The target is a pentapeptide repeat-containing protein from a Chloroflexota bacterium.

Target sequence: MKKILFSLGMIAALTLTACGTSAPPATPTIDPALVQSIAATMVAGNVLGAPAPVVAPADTPAAQSTPQVTLPPGGPTVEPASANPEHLAKLQEGKDAWNAWRTQNPNLRPEFTRADLRGANLADYDLSSALLTRAILKKANLARTELRGANLKGADLTGAILKNARLMKARLQGADLSKADLTGAKLTGAEYDASTKWPAGFDPVAAGATLVP

Starting minibinder sequence: GIYRFYLEPKEDVDINTIDVVVVLDENEELLAATRARLYYSEDNYDEPELVMYATEEQMEKILAKAEVYAFLVDEDGEVYEAILNKNPEVVN

Predicted starting complex, target first:
Amino acid sequence: MKKILFSLGMIAALTLTACGTSAPPATPTIDPALVQSIAATMVAGNVLGAPAPVVAPADTPAAQSTPQVTLPPGGPTVEPASANPEHLAKLQEGKDAWNAWRTQNPNLRPEFTRADLRGANLADYDLSSALLTRAILKKANLARTELRGANLKGADLTGAILKNARLMKARLQGADLSKADLTGAKLTGAEYDASTKWPAGFDPVAAGATLVP
Amino acid sequence: GIYRFYLEPKEDVDINTIDVVVVLDENEELLAATRARLYYSEDNYDEPELVMYATEEQMEKILAKAEVYAFLVDEDGEVYEAILNKNPEVVN
């Protein structure tokens, strides 16, 4: 309605674009490969195992943390034996604090191996690339949670709410998703194996997940 | 502070597949690169919006430029153009 009555000044300002045939403000001819390279570099930093969180290590002799350059190894990082207590503390500060921290630490890989997160409210959390191996997430609320690339191998997700969760490329081998709510969850490229337990009636192949040996 | 920028893809794309947002200036200099996120407001619970979160430093860099160019990279590496709304919301 009001758009039909566009002002004369607006018409004059848009004369070059009025017929839709004028070149749009050309996105400068930016090579998509440049954009892909920037994205891959960002993701690789996140995947190479984020350095320990930037916490002043007051009690541990951090002076011994020489930069161990294992080069840019293509392989996965060494898996920690248990959850990082500083990451757990940050998680408990709530969604906004956690997500802000993830934004400020884009290469960080959250460490929640074997964490007890039963019934935790993690809705809308950014847990991308998180190490959740064998974490206990029974009945946790993971609605709309970002879990792309997360390692959930052997995790207990029994009865978890994963409605609209983003599980693209997550690793679900051996995970227990019995009775989980996967309504609207995105599973493209997620990996699972014969040990993975799915909710009744869920078809992981139809959801885009990949069975791996 | 943390700031939320809204993104509008210039073509139809499944926003659930978008992994990374890259923002450049007209000289192809990097202003921001970060995870793409979906924002579910109470008014739009069923229709999330594609966003990126930025630090104050990134927000200031973006707003200082007359023109910025946003790109969405999906999980397969495909690149899409987007419009970045230069009216960010303060998250906290």

All structures here are computed, and so is every verdict on whether a change strengthens, weakens or maintains binding.

What happens when the binder takes I18L/E28G/Y53R? The predicted effect is negative. In the starting design, loop residue Glu28 rests against the target's Ile30 and Leu34, Ile18 hydrogen-bonds through its backbone to target Arg166, and Tyr53 grazes target Thr103. Glycine removes a packing side chain and may loosen the loop, but the variant cannot be placed reliably, so the cause stays open.

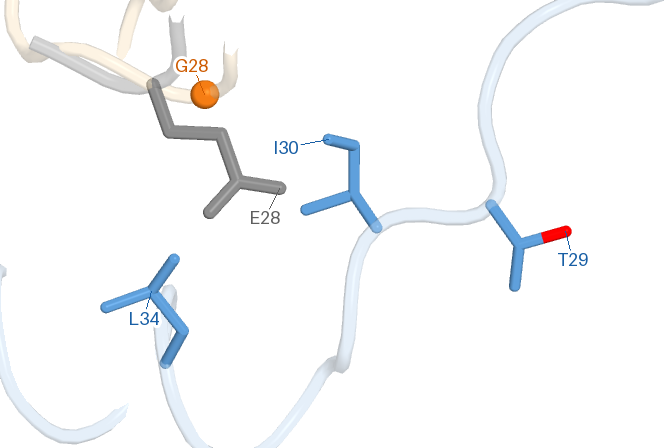
E28G near target Thr29, Ile30 and Leu34, with the old side chain gray, the new one orange and the target's residues blue. The close-ups each come from a single predicted structure, whose polar contacts are dashed; a bond that most other predictions lack is treated as absent in the text.

How does the binder fare with larger aromatics on neighboring strands, F71W/V79F? Here the predicted effect is negative, and no dependable complex emerges. Phe71 originally lies against the target's Thr27, Ile30 and Val35, and Val79 against its Pro32, Val35 and Gln36. Both replacements are hydrophobic, so the likelier difficulty is bulk crowding a surface that already fits.

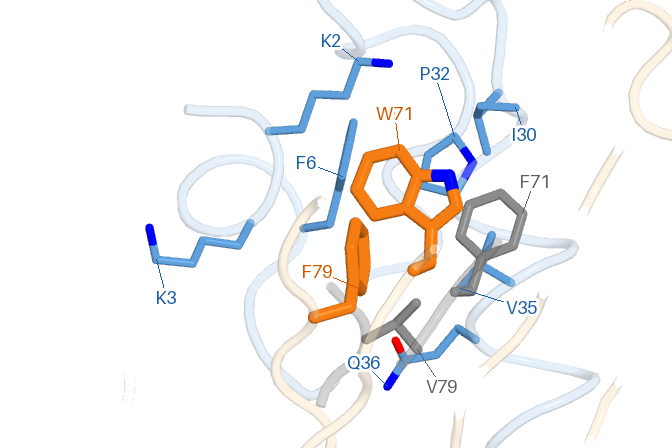
F71W/V79F with target residues including Ile30, Pro32, Val35 and Gln36.

What about three loop substitutions, N16D/I18L/S41D? The predicted effect is about neutral. Asp16 keeps asparagine's backbone hydrogen bond to target Arg166 and adds salt bridges to that arginine and to Lys186. Leu18 gains a backbone bond to target Arg148, while position 41 has no lasting contact either way. The binder's Tyr45, however, loses its hydrogen bond to target Arg144, perhaps offsetting the gains. The starting sequence remains the working design.

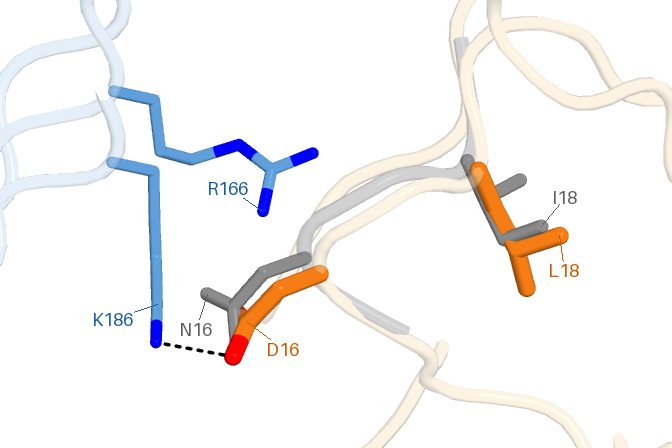
N16D/I18L beside target Arg166 and Lys186.

Do the conservative strand substitutions V22I/R37K matter? They have a negative predicted effect, leaving the binding arrangement uncertain. Val22 sits against Val35 and Ile38 on a target helix, where isoleucine may be too large. Arg37 forms a salt bridge with target Asp126 and a hydrogen bond to the backbone of Asp124. Lysine keeps the charge but lacks arginine's broad fan of hydrogen-bond donors, so either substitution could be responsible.

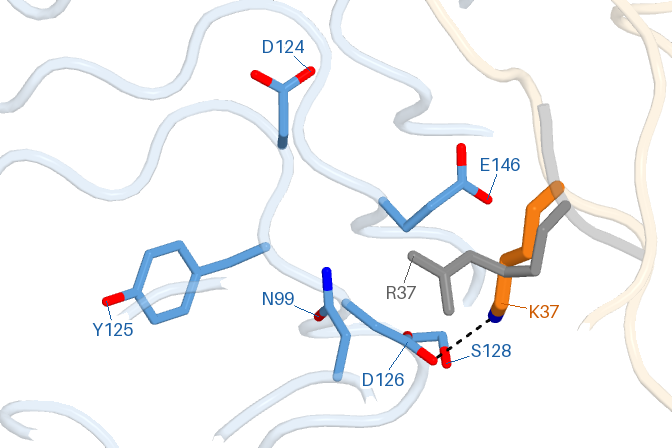
R37K near target Asp124, Asp126, Ser128 and Glu146.

Where does N16Y/A33E/R35E lead? Its predicted effect on binding is negative, with no trustworthy placement on the target. The binder's Arg35 lies near target Arg148, so reversing its charge might look attractive. But it also packs against target Met42, and Ala33 brushes Ile38 and Met42. Two glutamates may suit that greasy surface poorly, and tyrosine may be awkward where Asn16 meets target Arg166 and Lys186.

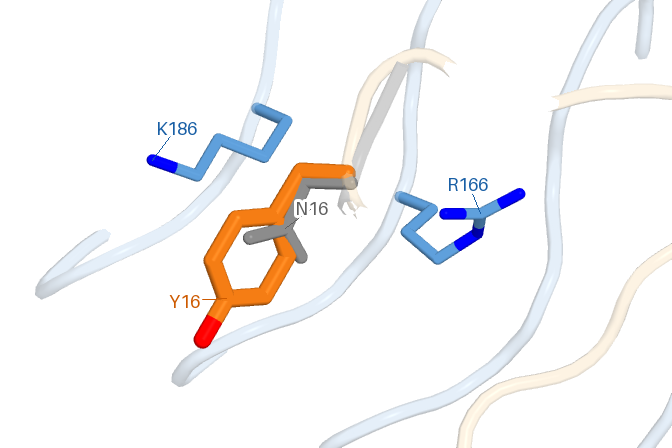
N16Y, laid onto the earlier design's pose, near target Arg166 and Lys186.

Suppose one strand residue grows while another shrinks, as in V20Y/V22A? The predicted effect comes out negative, and the model settles on no clear complex. These valines cover a stretch of target helix, Val20 at Ala39 and Met42, and Val22 at Val35 and Ile38. Tyrosine plausibly overfills one site while alanine leaves a gap at the other.

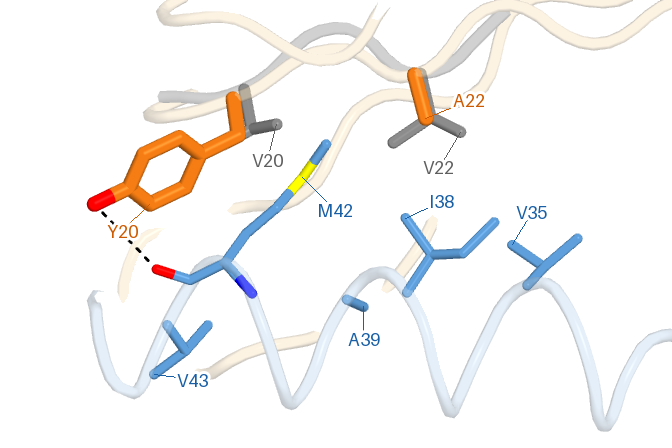
V20Y/V22A alongside target Val35, Ile38, Ala39, Met42 and Val43.

What follows from R37E/Y69L, on two different strands? For this design the predicted effect is negative, and its position on the target is unresolved. Glutamate would put a negative charge where Arg37 pairs with target Asp126, probably turning attraction into repulsion. Leucine also removes the flat ring that Tyr69 lays against the target's Thr27 and Pro28.

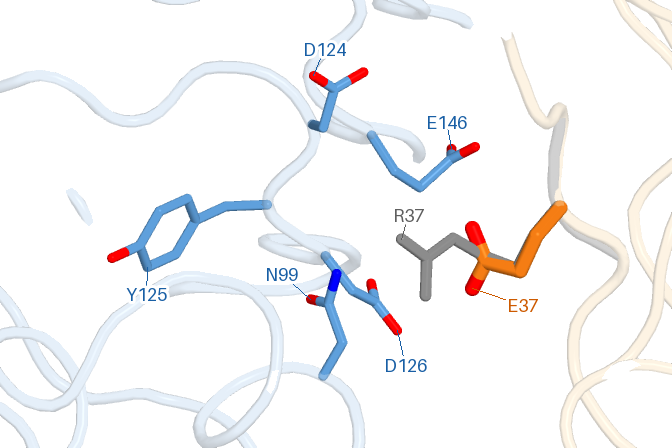
R37E, overlaid on the earlier design's pose, near target Asp124, Asp126 and Glu146.

And if the binder's strands become more hydrophobic through D19Y/R37L/V73M? A negative effect is predicted, without a credible bound structure. Neither replacement for a charged residue can supply the original salt bridge, Asp19 to target Arg148 or Arg37 to target Asp126. Methionine may also be too long for Val73's place against target Ala39.

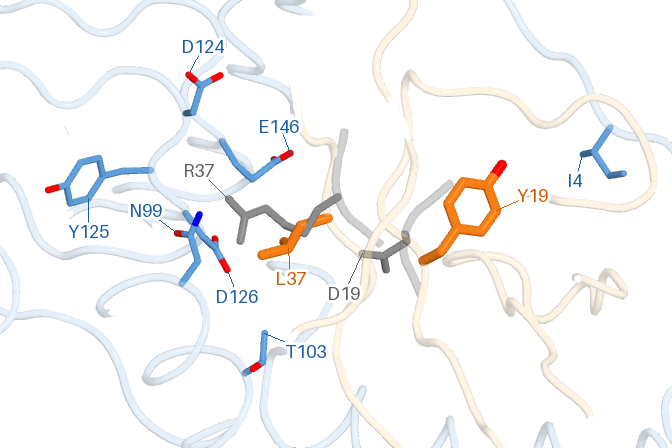
D19Y/R37L with target residues including Asp124, Asp126 and Glu146.

What does I2Y/N16D/Y53R do? The predicted effect is strongly positive, and this becomes the working design. On a central strand, Arg53 replaces tyrosine's glancing touch with packing against the target's Asn99, Thr103 and Asp126, a hydrogen bond to Thr103 and a salt bridge to Asp126. Tyr2, on the first strand, covers target Asn99, Ala100 and Thr103, where isoleucine covered Ala100, Thr103 and Gln104. Asp16 again pairs with target Arg166 and Lys186.

The binder also shifts, so that its Arg35 no longer sits close to target Arg148 and its Arg37 hydrogen-bonds to target Ser128. Better charge matching is a reasonable explanation, but N16D and Y53R each appeared earlier in designs that brought no gain, so the credit belongs to the combination.

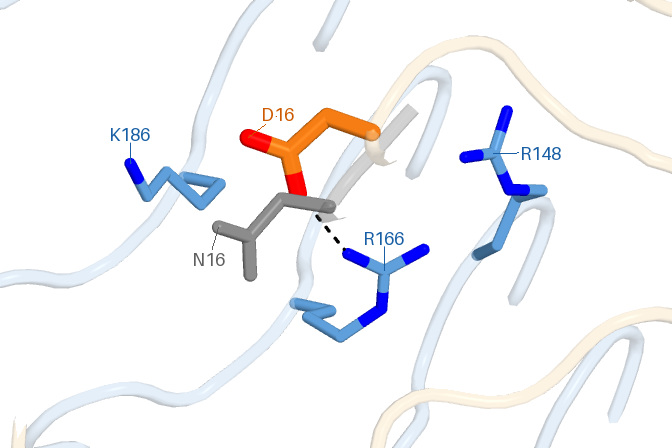
N16D among target Arg148, Arg166 and Lys186.

How does the working design respond to E26F/R35Y? The predicted effect is strongly negative, and a convincing complex is no longer found. Loop residue Glu26 only skims target Pro28, so phenylalanine may be left exposed. Arg35 now lies along target Met42 and Val43, where a rigid ring might fit less well than a flexible chain.

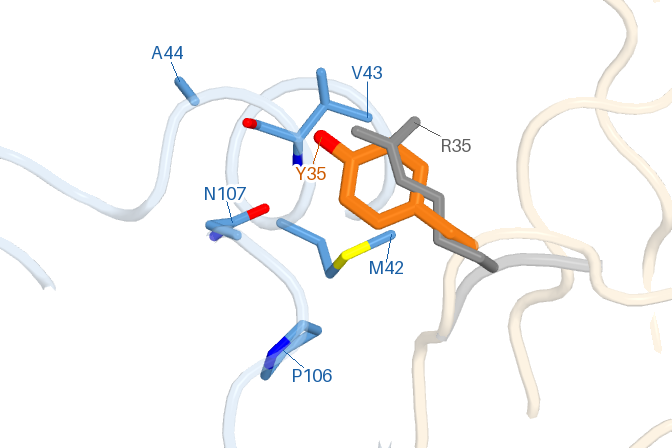
R35Y, laid onto the earlier design's pose, near target Met42, Val43 and Ala44.

What comes of trimming two loop residues with Y45Q/E75D? This pair has a positive predicted effect and is carried forward. Gln45 preserves tyrosine's hydrogen bond and packing with target Arg144. Asp75 keeps glutamate's salt bridges to target Arg148 and Lys169 and now also packs against Lys169, perhaps because the shorter acid fits more snugly. Elsewhere, binder Lys10 gains a hydrogen bond to target Thr27.

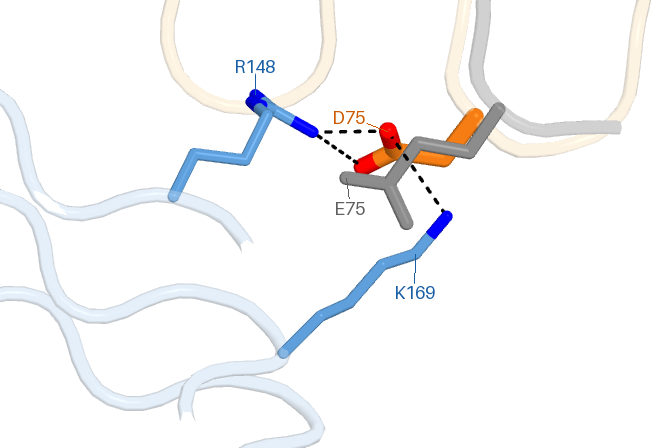
E75D beside target Arg148 and Lys169.

What if two strand positions turn more polar, with G77D/V91T? The effect is predicted to be negative. Asp77 retains glycine's backbone hydrogen bond to target Gln36, but its charge finds no partner. Thr91 scarcely reaches target Asp96, against which valine packed, and the bond from binder Lys10 to target Thr27 disappears. The design seems to give up contact for nothing in return.

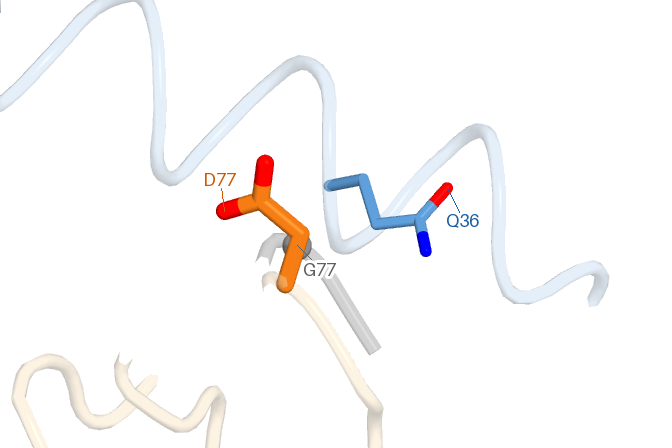
G77D next to target Gln36.

How does G1Y/R37A compare with the working design? Its predicted effect is negative. Alanine loses all of Arg37's contacts: the salt bridge to target Asp126, the hydrogen bond to Ser128 and the packing against Glu146. At the binder's tip, Tyr1 makes a backbone hydrogen bond to target Gln104, which glycine only brushed. That bond and others gained by binder Ile18 and Arg35 apparently cannot compensate.

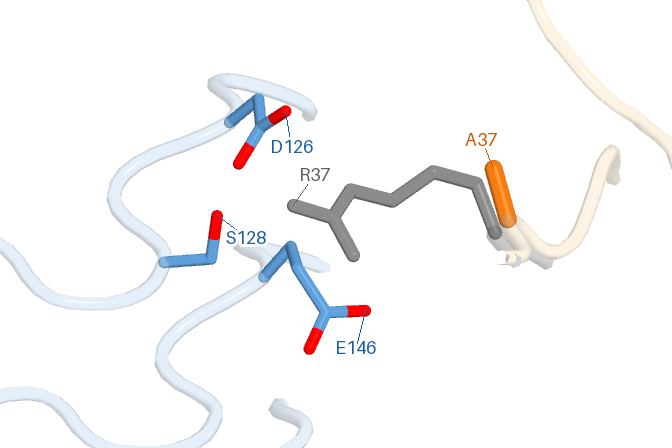
R37A with target Asp126, Ser128 and Glu146.

What should we expect from D19Q/E28F/L38D? The prediction is a large negative effect, even though Asp38 adds a salt bridge to target Arg166, where leucine only packed. Gln19 rests on target Val43 but gives up the charge near Arg148. Phe28 keeps glutamate's contact with target Ile30 and loses Leu34. Binder Arg37 also lets go of target Ser128 and Glu146, and Lys10 of Thr27. These scattered losses may outweigh the new charge pair.

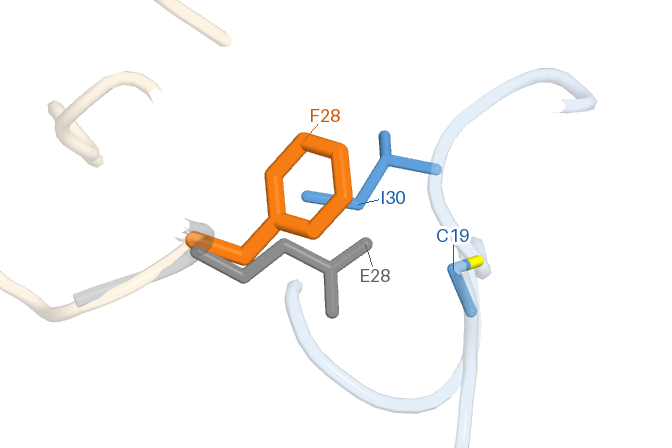
E28F near target Cys19 and Ile30, with the old binder laid onto the new pose.

What is the result of I18L/T34V, in a loop and a strand? The predicted effect is positive, and both substitutions are kept. Leu18 makes a backbone hydrogen bond to target Arg148, which isoleucine only grazed. Val34, like threonine, hardly meets target Met42. Most gains lie elsewhere: binder Arg35 hydrogen-bonds to target Asn46, and binder Arg37 and Glu42 form salt bridges with target Glu146 and Lys95, respectively, although Lys10 loses its bond to Thr27. A subtle reseating may be the reason, since the new side chains explain little directly.

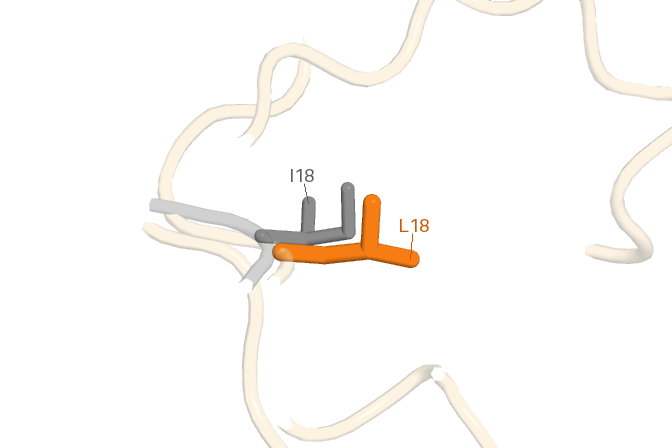
I18L, with no target residue near enough to be drawn.

This last design, carrying I2Y/N16D/I18L/T34V/Y45Q/Y53R/E75D, is the best overall, with a confidently modelled interface and far better predicted binding than the start.

Final sequence: GYYRFYLEPKEDVDIDTLDVVVVLDENEELLAAVRARLYYSEDNQDEPELVMRATEEQMEKILAKAEVYAFLVDDDGEVYEAILNKNPEVVN

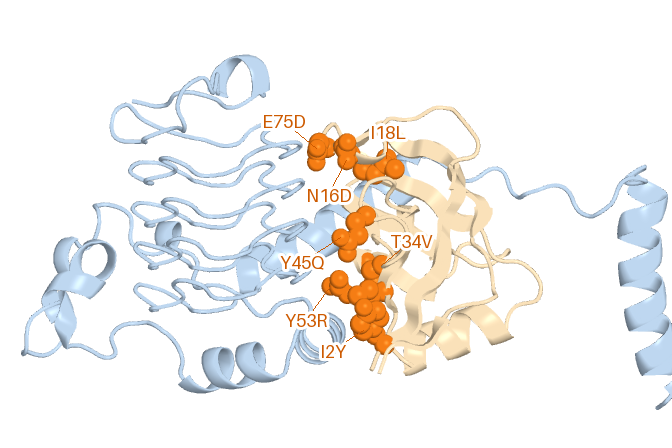
The final complex, with the target pale blue, the binder pale orange and side chains that differ from the start as orange spheres.

What, then, does this target want? The predictions favor compact hydrophobic residues at binder positions 20, 22, 73 and 79, against the target helix that carries Val35, Ile38, Ala39 and Met42. Beside them, Tyr69 and Phe71 cover the adjoining loop, Glu28 leans on target Ile30 and Leu34, and Arg35 lies along Met42 and Val43.

They also favor matched charges: aspartates at binder positions 16, 19 and 75 facing the target's Arg148, Arg166, Lys169 and Lys186, and arginines at 37 and 53 facing its acidic patch around Asp126. Binder Tyr2 adds packing near target Thr103.

The predictions discourage resizing the hydrophobic contacts, adding acids beside them, and replacing Arg37, which fares worse in every design that tries it. An extra salt bridge is no guarantee of a predicted gain. Because substitutions always come in groups here, these preferences for individual positions remain inferences.